# Mutating a nanobody against a steroid delta-isomerase

Target, steroid delta-isomerase from Rhodohalobacter: MDYPVQQQFEAFNNRDIDAFMESYAPKITVENGSGEEMMSGSEEIRTFYSSVFKNSPNLHCEIVNRTSVGDWVFDEEKIQGLNAEGFPEEAHAVVAYLVDDGQITFVRMYT

Starting nanobody (VHH): QVQLQESGGGLVQPGGSLRLSCAASGTGSFLVNAGWYRQAPGKERELVASINFFGETSYAESVEGRFTISRDNVKNTLYLQMNSLKPEDTAMYYCRDYIDDSWGQGTQVTVSS

Predicted complex (target, then binder):
Amino acid sequence: MDYPVQQQFEAFNNRDIDAFMESYAPKITVENGSGEEMMSGSEEIRTFYSSVFKNSPNLHCEIVNRTSVGDWVFDEEKIQGLNAEGFPEEAHAVVAYLVDDGQITFVRMYT
Amino acid sequence: QVQLQESGGGLVQPGGSLRLSCAASGTGSFLVNAGWYRQAPGKERELVASINFFGETSYAESVEGRFTISRDNVKNTLYLQMNSLKPEDTAMYYCRDYIDDSWGQGTQVTVSS
Repeated sequence: MDYPVQQQFEAFNNRDIDAFMESYAPKITVENGSGEEMMSGSEEIRTFYSSVFKNSPNLHCEIVNRTSVGDWVFDEEKIQGLNAEGFPEEAHAVVAYLVDDGQITFVRMYT
Repeated sequence: QVQLQESGGGLVQPGGSLRLSCAASGTGSFLVNAGWYRQAPGKERELVASINFFGETSYAESVEGRFTISRDNVKNTLYLQMNSLKPEDTAMYYCRDYIDDSWGQGTQVTVSS
């Protein structure tokens, strides 16, 4: 049930955008912790993460803790080497993923 | 890719208010990590306000408390509410999308002295 979440985590650490995108459904929705919809559809995900991967040669994510309930996966993540304007180089978040039919359909990120 | 168009500039008296808009079009329908800059004649372009994915905002000291950056992701538009305008706020104002590293063409704000 959490295979697409694990797959995109590994792709993230390899900065492999094509492998990363395989985990996401075309109708993916991504929200910030306030519930503001930030990205909709896989093309916007690709644009955002392509930029991050290109600009962040030392990018690394550690999963500190993972909990799964039903179709939900919750990862406590620590990210370092992030090089994106307006973001700190290091980040610490809980990320909620909803998995449906083997792909991620919803993400919300809490900081 | 992303094309940005500012609007809402104009001539205003000191103490007045203006609201600038930056509409995004093209591929990618978001201003997820974006900011407003300004450039007065003979000066370098300077950051005025920014907003990131998490909704965290930052302001130049010269405008803090007077200007407010916000966004409407449904309309794919970035805003700058400018209150208590001063002659030194006179400049060409630009929006910038940090993800695509794109700039608008600018909108002029003139505060009469």

The site combined a hydrophobic patch (target Met38, Phe48 and Met109), acidic residues beside it (Glu36, Glu37 and Glu44), and a loop carrying Glu85, Gly86 and Phe87. All three nanobody CDRs touched it in the starting model, as did framework residues Arg71 and Asn73. Numbering is sequential along each chain, not by an antibody scheme. Every structure and binding effect here was computed, and none was measured.

## 1. N52R

N52R, in CDR2, scored far below the starting design. Binder Asn52 had hydrogen-bonded to the backbone of target Gly86, whereas the arginine variant could not be placed reliably. A long, charged side chain may not fit so close to that loop. The starting design remained the working design.

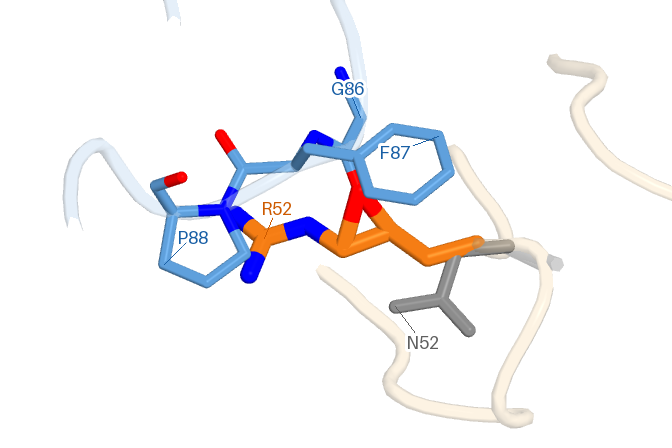
N52R near target Gly86, Phe87 and Pro88, with the old side chain gray, the new one orange and target residues blue. Here and below, any dashes link polar atoms that lie close in one sampled model; the description keeps to bonds found in a majority of the models.

## 2. F53Y/F54N

With F53Y/F54N in CDR2, the modelled interaction became much weaker, and the pair was dropped. Binder Phe53 had lain against target residues including Val30, Met38, Phe87 and Met109, and Phe54 against Phe87 and Thr111. No dependable pose emerged. Added polarity probably suited this greasy surface poorly, though either mutation could have been responsible.

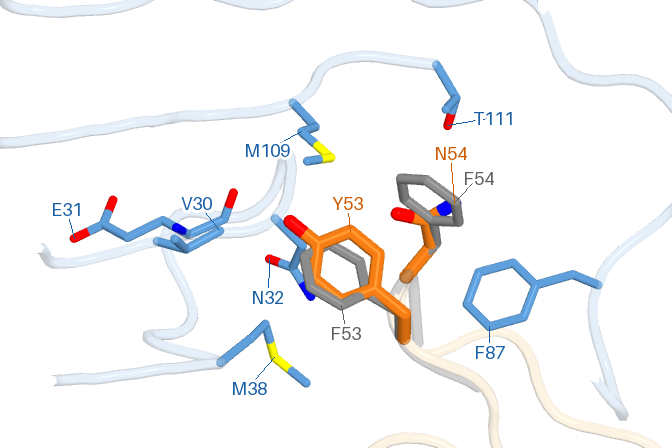
F53Y/F54N laid onto the earlier pose, near target Val30, Met38, Phe87, Met109 and Thr111.

## 3. F30R/V32L/N52G

F30R/V32L/N52G scored above the starting design and became the working design. In CDR1, Phe30 had only rested against target Glu44, while Arg30 formed salt bridges with Glu37 and Glu44. The longer Leu32 reached beyond target Met38 to Met39 and Phe48. In CDR2, Gly52 gave up the bond to target Gly86, and both neighbouring phenylalanines lost some contacts. Charge pairing and fuller hydrophobic packing plausibly outweighed those losses, but no mutation was isolated.

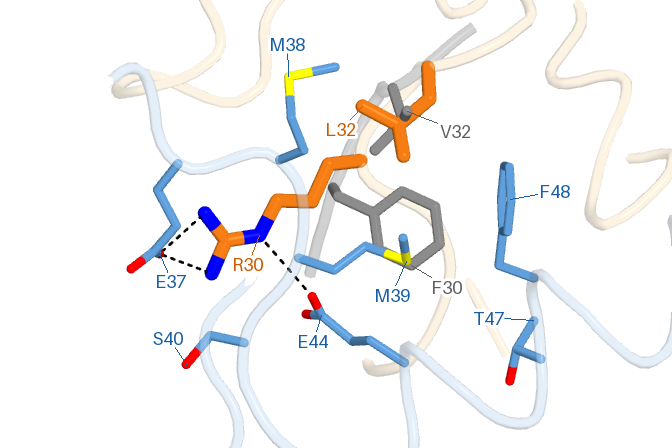
F30R and V32L with target Glu37, Met38, Met39, Glu44 and Phe48.

## 4. G28F/S58K

The G28F/S58K variant was expected to be a stronger binder and was carried forward. Gly28 in CDR1 had only grazed target Glu44 and Thr47, and the new ring lay against both, covering helix surface that glycine could not. In CDR2, Ser58 had made no lasting contact, and Lys58 just brushed target Phe87. Binder Arg30 also gained a hydrogen bond to the target's Met38 backbone. The ring seems the likelier contributor, although the two came together.

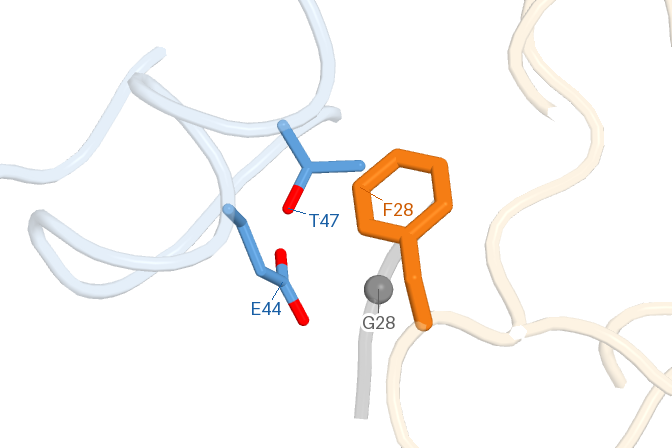
G28F beside target Glu44 and Thr47.

## 5. D101E

D101E, in CDR3, scored level with the working design and was not kept. Unlike the aspartate, the longer glutamate reached target Lys54 to form a salt bridge. Binder Tyr37 gained a hydrogen bond to target Glu85, while Arg30 lost its bond to Met38. These changes may have cancelled, or the bridge may have been worth little against competing water.

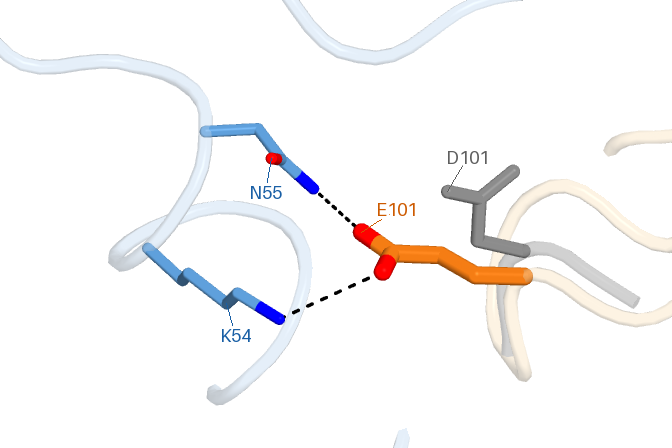
D101E near target Lys54 and Asn55.

## 6. I99L

The modelled interaction weakened sharply with I99L in CDR3, so isoleucine stayed. Ile99 had fitted against target Thr47, Phe48 and Ser51, with its backbone hydrogen-bonded to Ser51. Leucine lost the Thr47 contact and that bond. Elsewhere, binder Arg30 lost its bond to target Met38, and Arg71 gained a salt bridge to Glu36. Since these side chains are isomers, shape probably mattered, with branching at the β-carbon better suited to the helix.

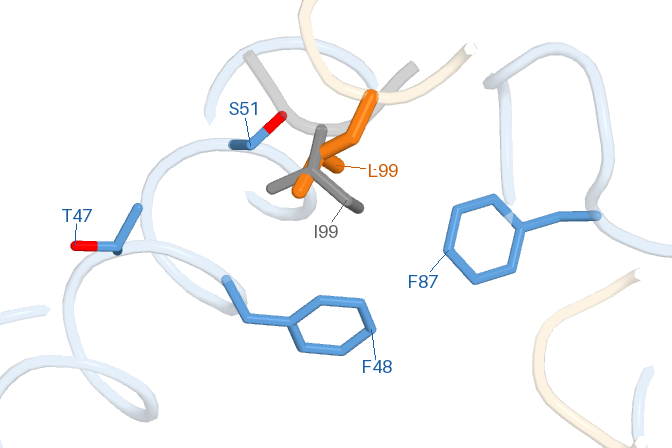
I99L with target Thr47, Phe48, Ser51 and Phe87.

## 7. L32F/F53W/R96K

L32F/F53W/R96K scored below the working design and was set aside. In CDR1, Phe32 kept target Met38 but lost the leucine's contacts with Met39 and Phe48. Trp53 in CDR2 added target Phe87 to the existing contacts, and Lys96 in CDR3 preserved the salt bridge to target Glu85. Two larger rings may have crowded one patch, though the cost cannot be assigned to one mutation.

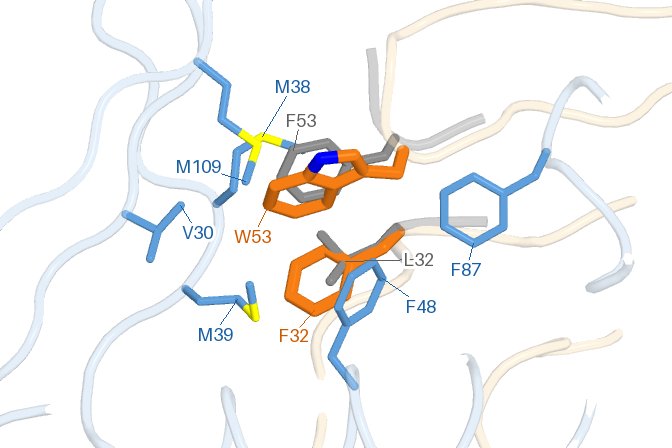
L32F and F53W among target Met38, Met39, Phe48, Phe87 and Met109.

## 8. F53L/F54L/I99V

With F53L/F54L/I99V the modelled interaction grew stronger, giving a new working design. The smaller side chains kept their target partners: Met38, Met39, Phe48 and Met109 for Leu53, Met109 and Thr111 for Leu54, and Thr47, Phe48 and Ser51 for the still β-branched Val99. The backbone bond to Ser51 disappeared, as did some packing by binder Arg30 and Tyr98. However, binder Ser50 now met target Phe87, and Lys58 met Phe87 and Pro88. Together, the trims may have let CDR2 settle closer to that loop.

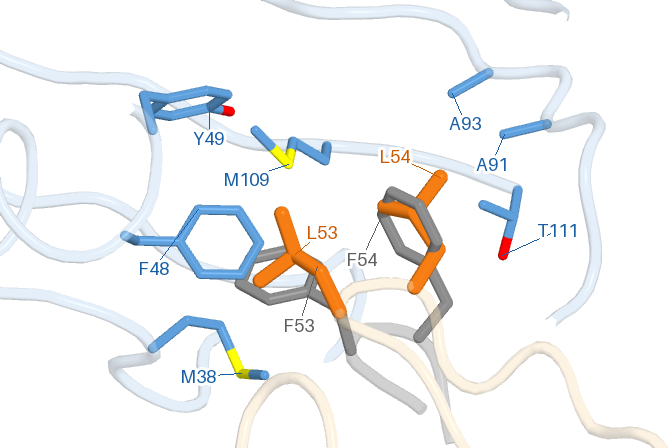
F53L and F54L near target Met38, Phe48, Met109 and Thr111.

## 9. Y98N

Y98N, in CDR3, scored above the working design and replaced it. Tyrosine and asparagine both lay against target Phe87, and the only added contact was between binder Phe28 and target Glu43. The large ring was apparently dispensable, but the contacts do not clearly explain the gain.

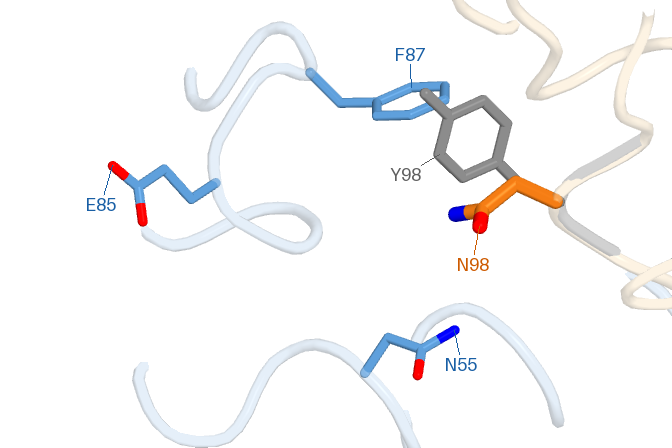
Y98N near target Asn55, Glu85 and Phe87.

## 10. E56D

E56D left the modelled interaction essentially unchanged, and glutamate was retained. Either acid at this CDR2 position rested on target Pro88, suggesting that length mattered little there. Binder Phe28 lost its contact with target Thr47 at no evident cost.

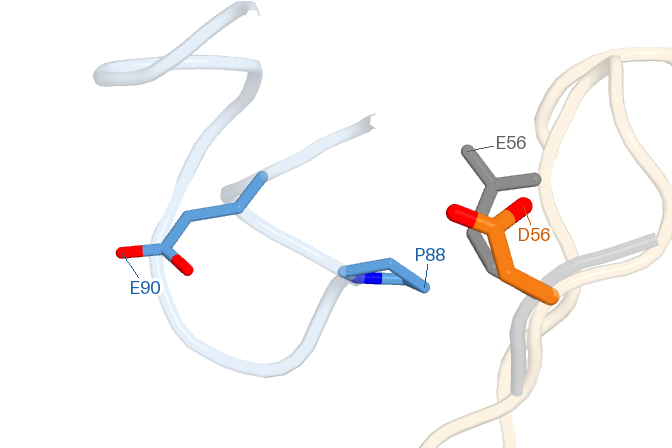
E56D beside target Pro88 and Glu90.

## 11. A34L/K58E

A34L/K58E was expected to be a much weaker binder and was discarded. Ala34 in CDR1 had only skimmed target Phe87, while Lys58 in CDR2 had stretched along Gly86, Phe87 and Pro88. The variant had no trustworthy pose. Leucine may have disturbed the nanobody's own packing, or glutamate may have been repelled by a target loop that carries Glu85 and Glu89.

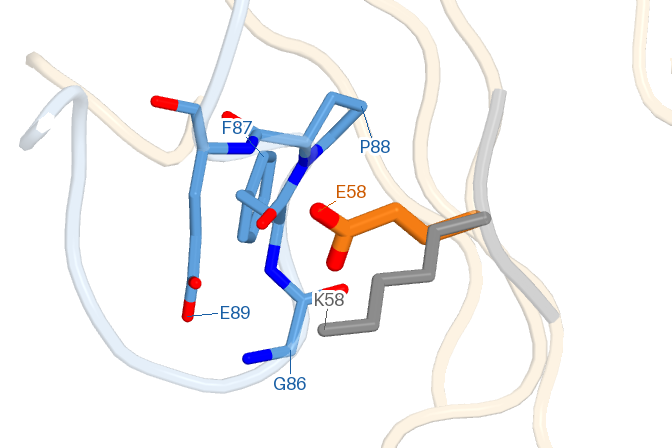
K58E laid onto the earlier pose, beside target Gly86, Phe87, Pro88 and Glu89.

## 12. L32I/S50G

L32I/S50G scored far below the working design and was not adopted. Ile32 kept the leucine's contacts with target Met39 and Phe48. In CDR2, Ser50 had hydrogen-bonded to the target's Gly86 backbone and lain against Phe87, but glycine lost the bond and hardly reached the ring. Binder Asn33 and Arg30 also lost hydrogen bonds to target Asn83 and Met38, respectively. A looser hold on the loop is plausible, though the isoleucine may have contributed.

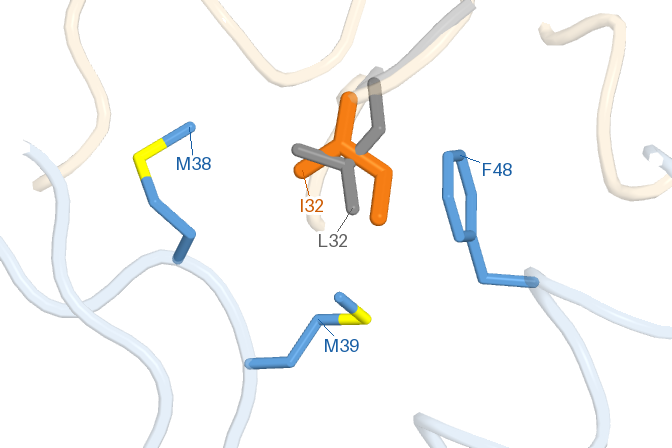
L32I with target Met38, Met39 and Phe48.

## 13. N33S/V99I

For N33S/V99I the modelled interaction was far weaker, and neither mutation was kept. Asn33 in CDR1 had hydrogen-bonded to target Asn83 and touched Phe87, whereas the shorter serine lost the bond and only grazed Phe48 and Phe87. Framework Leu47 and Asn73 lost packing too. Ile99 kept the valine's contacts and restored the backbone bond to target Ser51. Since isoleucine had served in earlier working designs, suspicion falls mainly on the serine.

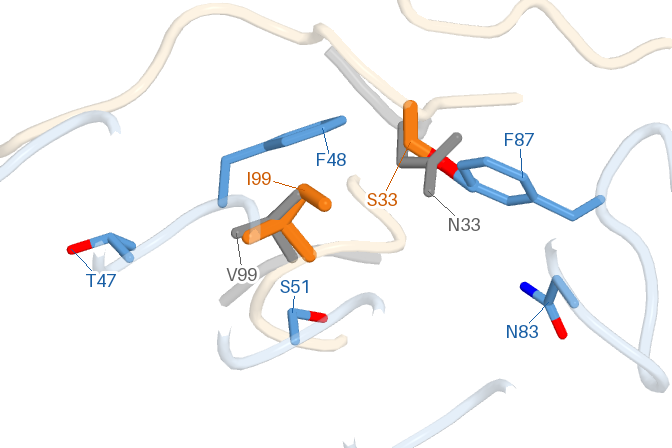
N33S and V99I with target Thr47, Phe48, Ser51, Asn83 and Phe87.

## 14. S50R/I51L

The CDR2 pair S50R/I51L scored below the working design, which stood. Arg50 traded the serine's contacts with target Gly86 and Phe87 for salt bridges to Glu85 and Glu89 and a bond to the Glu85 backbone. Leu51 lost the isoleucine's faint touch on Phe87. Binder Tyr37 and Arg96 also engaged target Glu85, but Leu47, Glu56 and Lys58 lost packing on Gly86 or Pro88. The new charge pairs apparently did not repay the poorer fit.

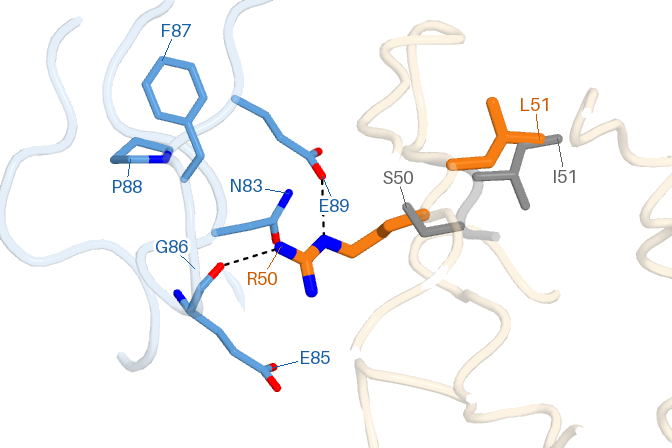
S50R and I51L along target Glu85, Gly86, Phe87, Pro88 and Glu89.

## 15. L53R

L53R, in CDR2, was expected to be a far weaker binder, so leucine remained. Leu53 had nestled among target Met38, Met39, Phe48 and Met109, and with arginine no convincing complex formed. Burying a charge among those nonpolar side chains was probably too costly.

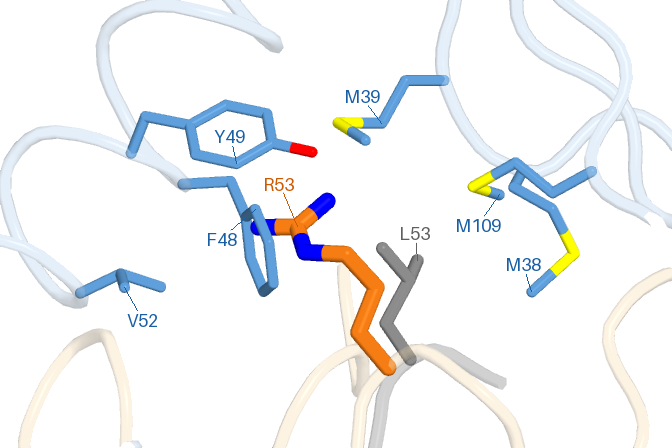
L53R laid onto the earlier pose, among target Met38, Met39, Phe48 and Met109.

## 16. L32I/S50A/K58E

L32I/S50A/K58E scored far below the working design and was dropped. Ile32 again held target Met39 and Phe48. Ala50 touched target Phe87 but had no hydroxyl for the Gly86 backbone, and Glu58 kept Pro88 while losing Gly86 and Phe87. As in variant 12, the visible damage centred on that loop, but a cost from Ile32, common to both, cannot be excluded.

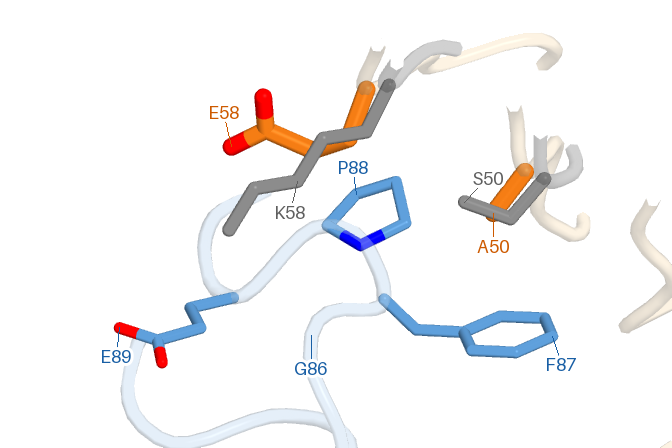
S50A and K58E beside target Gly86, Phe87, Pro88 and Glu89.

## 17. N33I/S50T

N33I/S50T weakened the modelled interaction and was not carried forward. Thr50 preserved the serine's bond to target Gly86 and its contact with Phe87. Ile33 touched target Phe48, Asn83 and Phe87 but could not make the asparagine's hydrogen bond. Binder Val99 gained a backbone bond to target Ser51, while Leu53 lost Met38 and Met39 and Leu47 lost Phe87. The missing Asn83 bond may have mattered, as may the bulk of either new side chain.

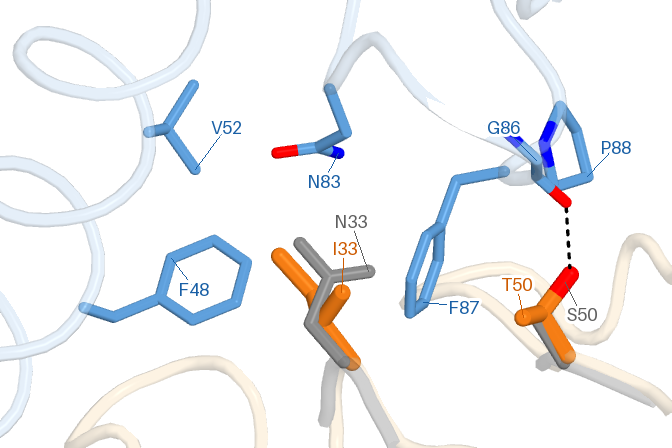
N33I and S50T with target Phe48, Asn83, Gly86 and Phe87.

## The final design

Variant 9 was the best overall, carrying G28F/F30R/V32L/N52G/F53L/F54L/S58K/Y98N/I99V. It scored far above the start, and its interface was predicted with confidence.

Final sequence: QVQLQESGGGLVQPGGSLRLSCAASGTFSRLLNAGWYRQAPGKERELVASIGLLGETKYAESVEGRFTISRDNVKNTLYLQMNSLKPEDTAMYYCRDNVDDSWGQGTQVTVSS

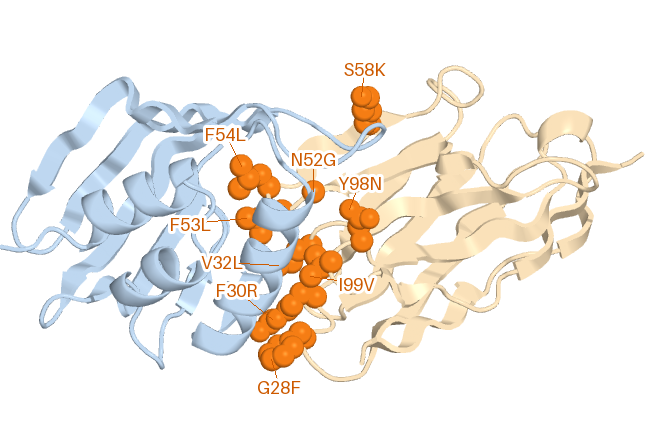
The final complex, with the target pale blue, the binder pale orange and side chains that differ from the start as orange spheres.

## What this target wants

On the hydrophobic patch, the predictions favored leucines at binder positions 32, 53 and 54, together covering target Met38, Met39, Phe48, Met109 and Thr111. Along the helix, they favored a ring at binder position 28 and a β-branched residue at 99, with binder Arg30 bridging target Glu37 and Glu44.

At the loop around target Phe87, they favored compact polar residues: binder Asn33 bonding to Asn83, Ser50 bonding to the Gly86 backbone, and Asn98 against the ring. Binder Lys58 and Leu47 lay along this loop, and Gly52 needed no contact. Many of these preferences rest on combined mutations.

The clearest things to avoid were arginine at binder positions 52 or 53 and leucine at 99. Less certain liabilities were polar groups at 53 and 54, extra bulk at 32 and 53, isoleucine at 32, an acid at 58, and losing the hydrogen bonds from 33 or 50. Additional salt bridges did not by themselves make a stronger predicted binder.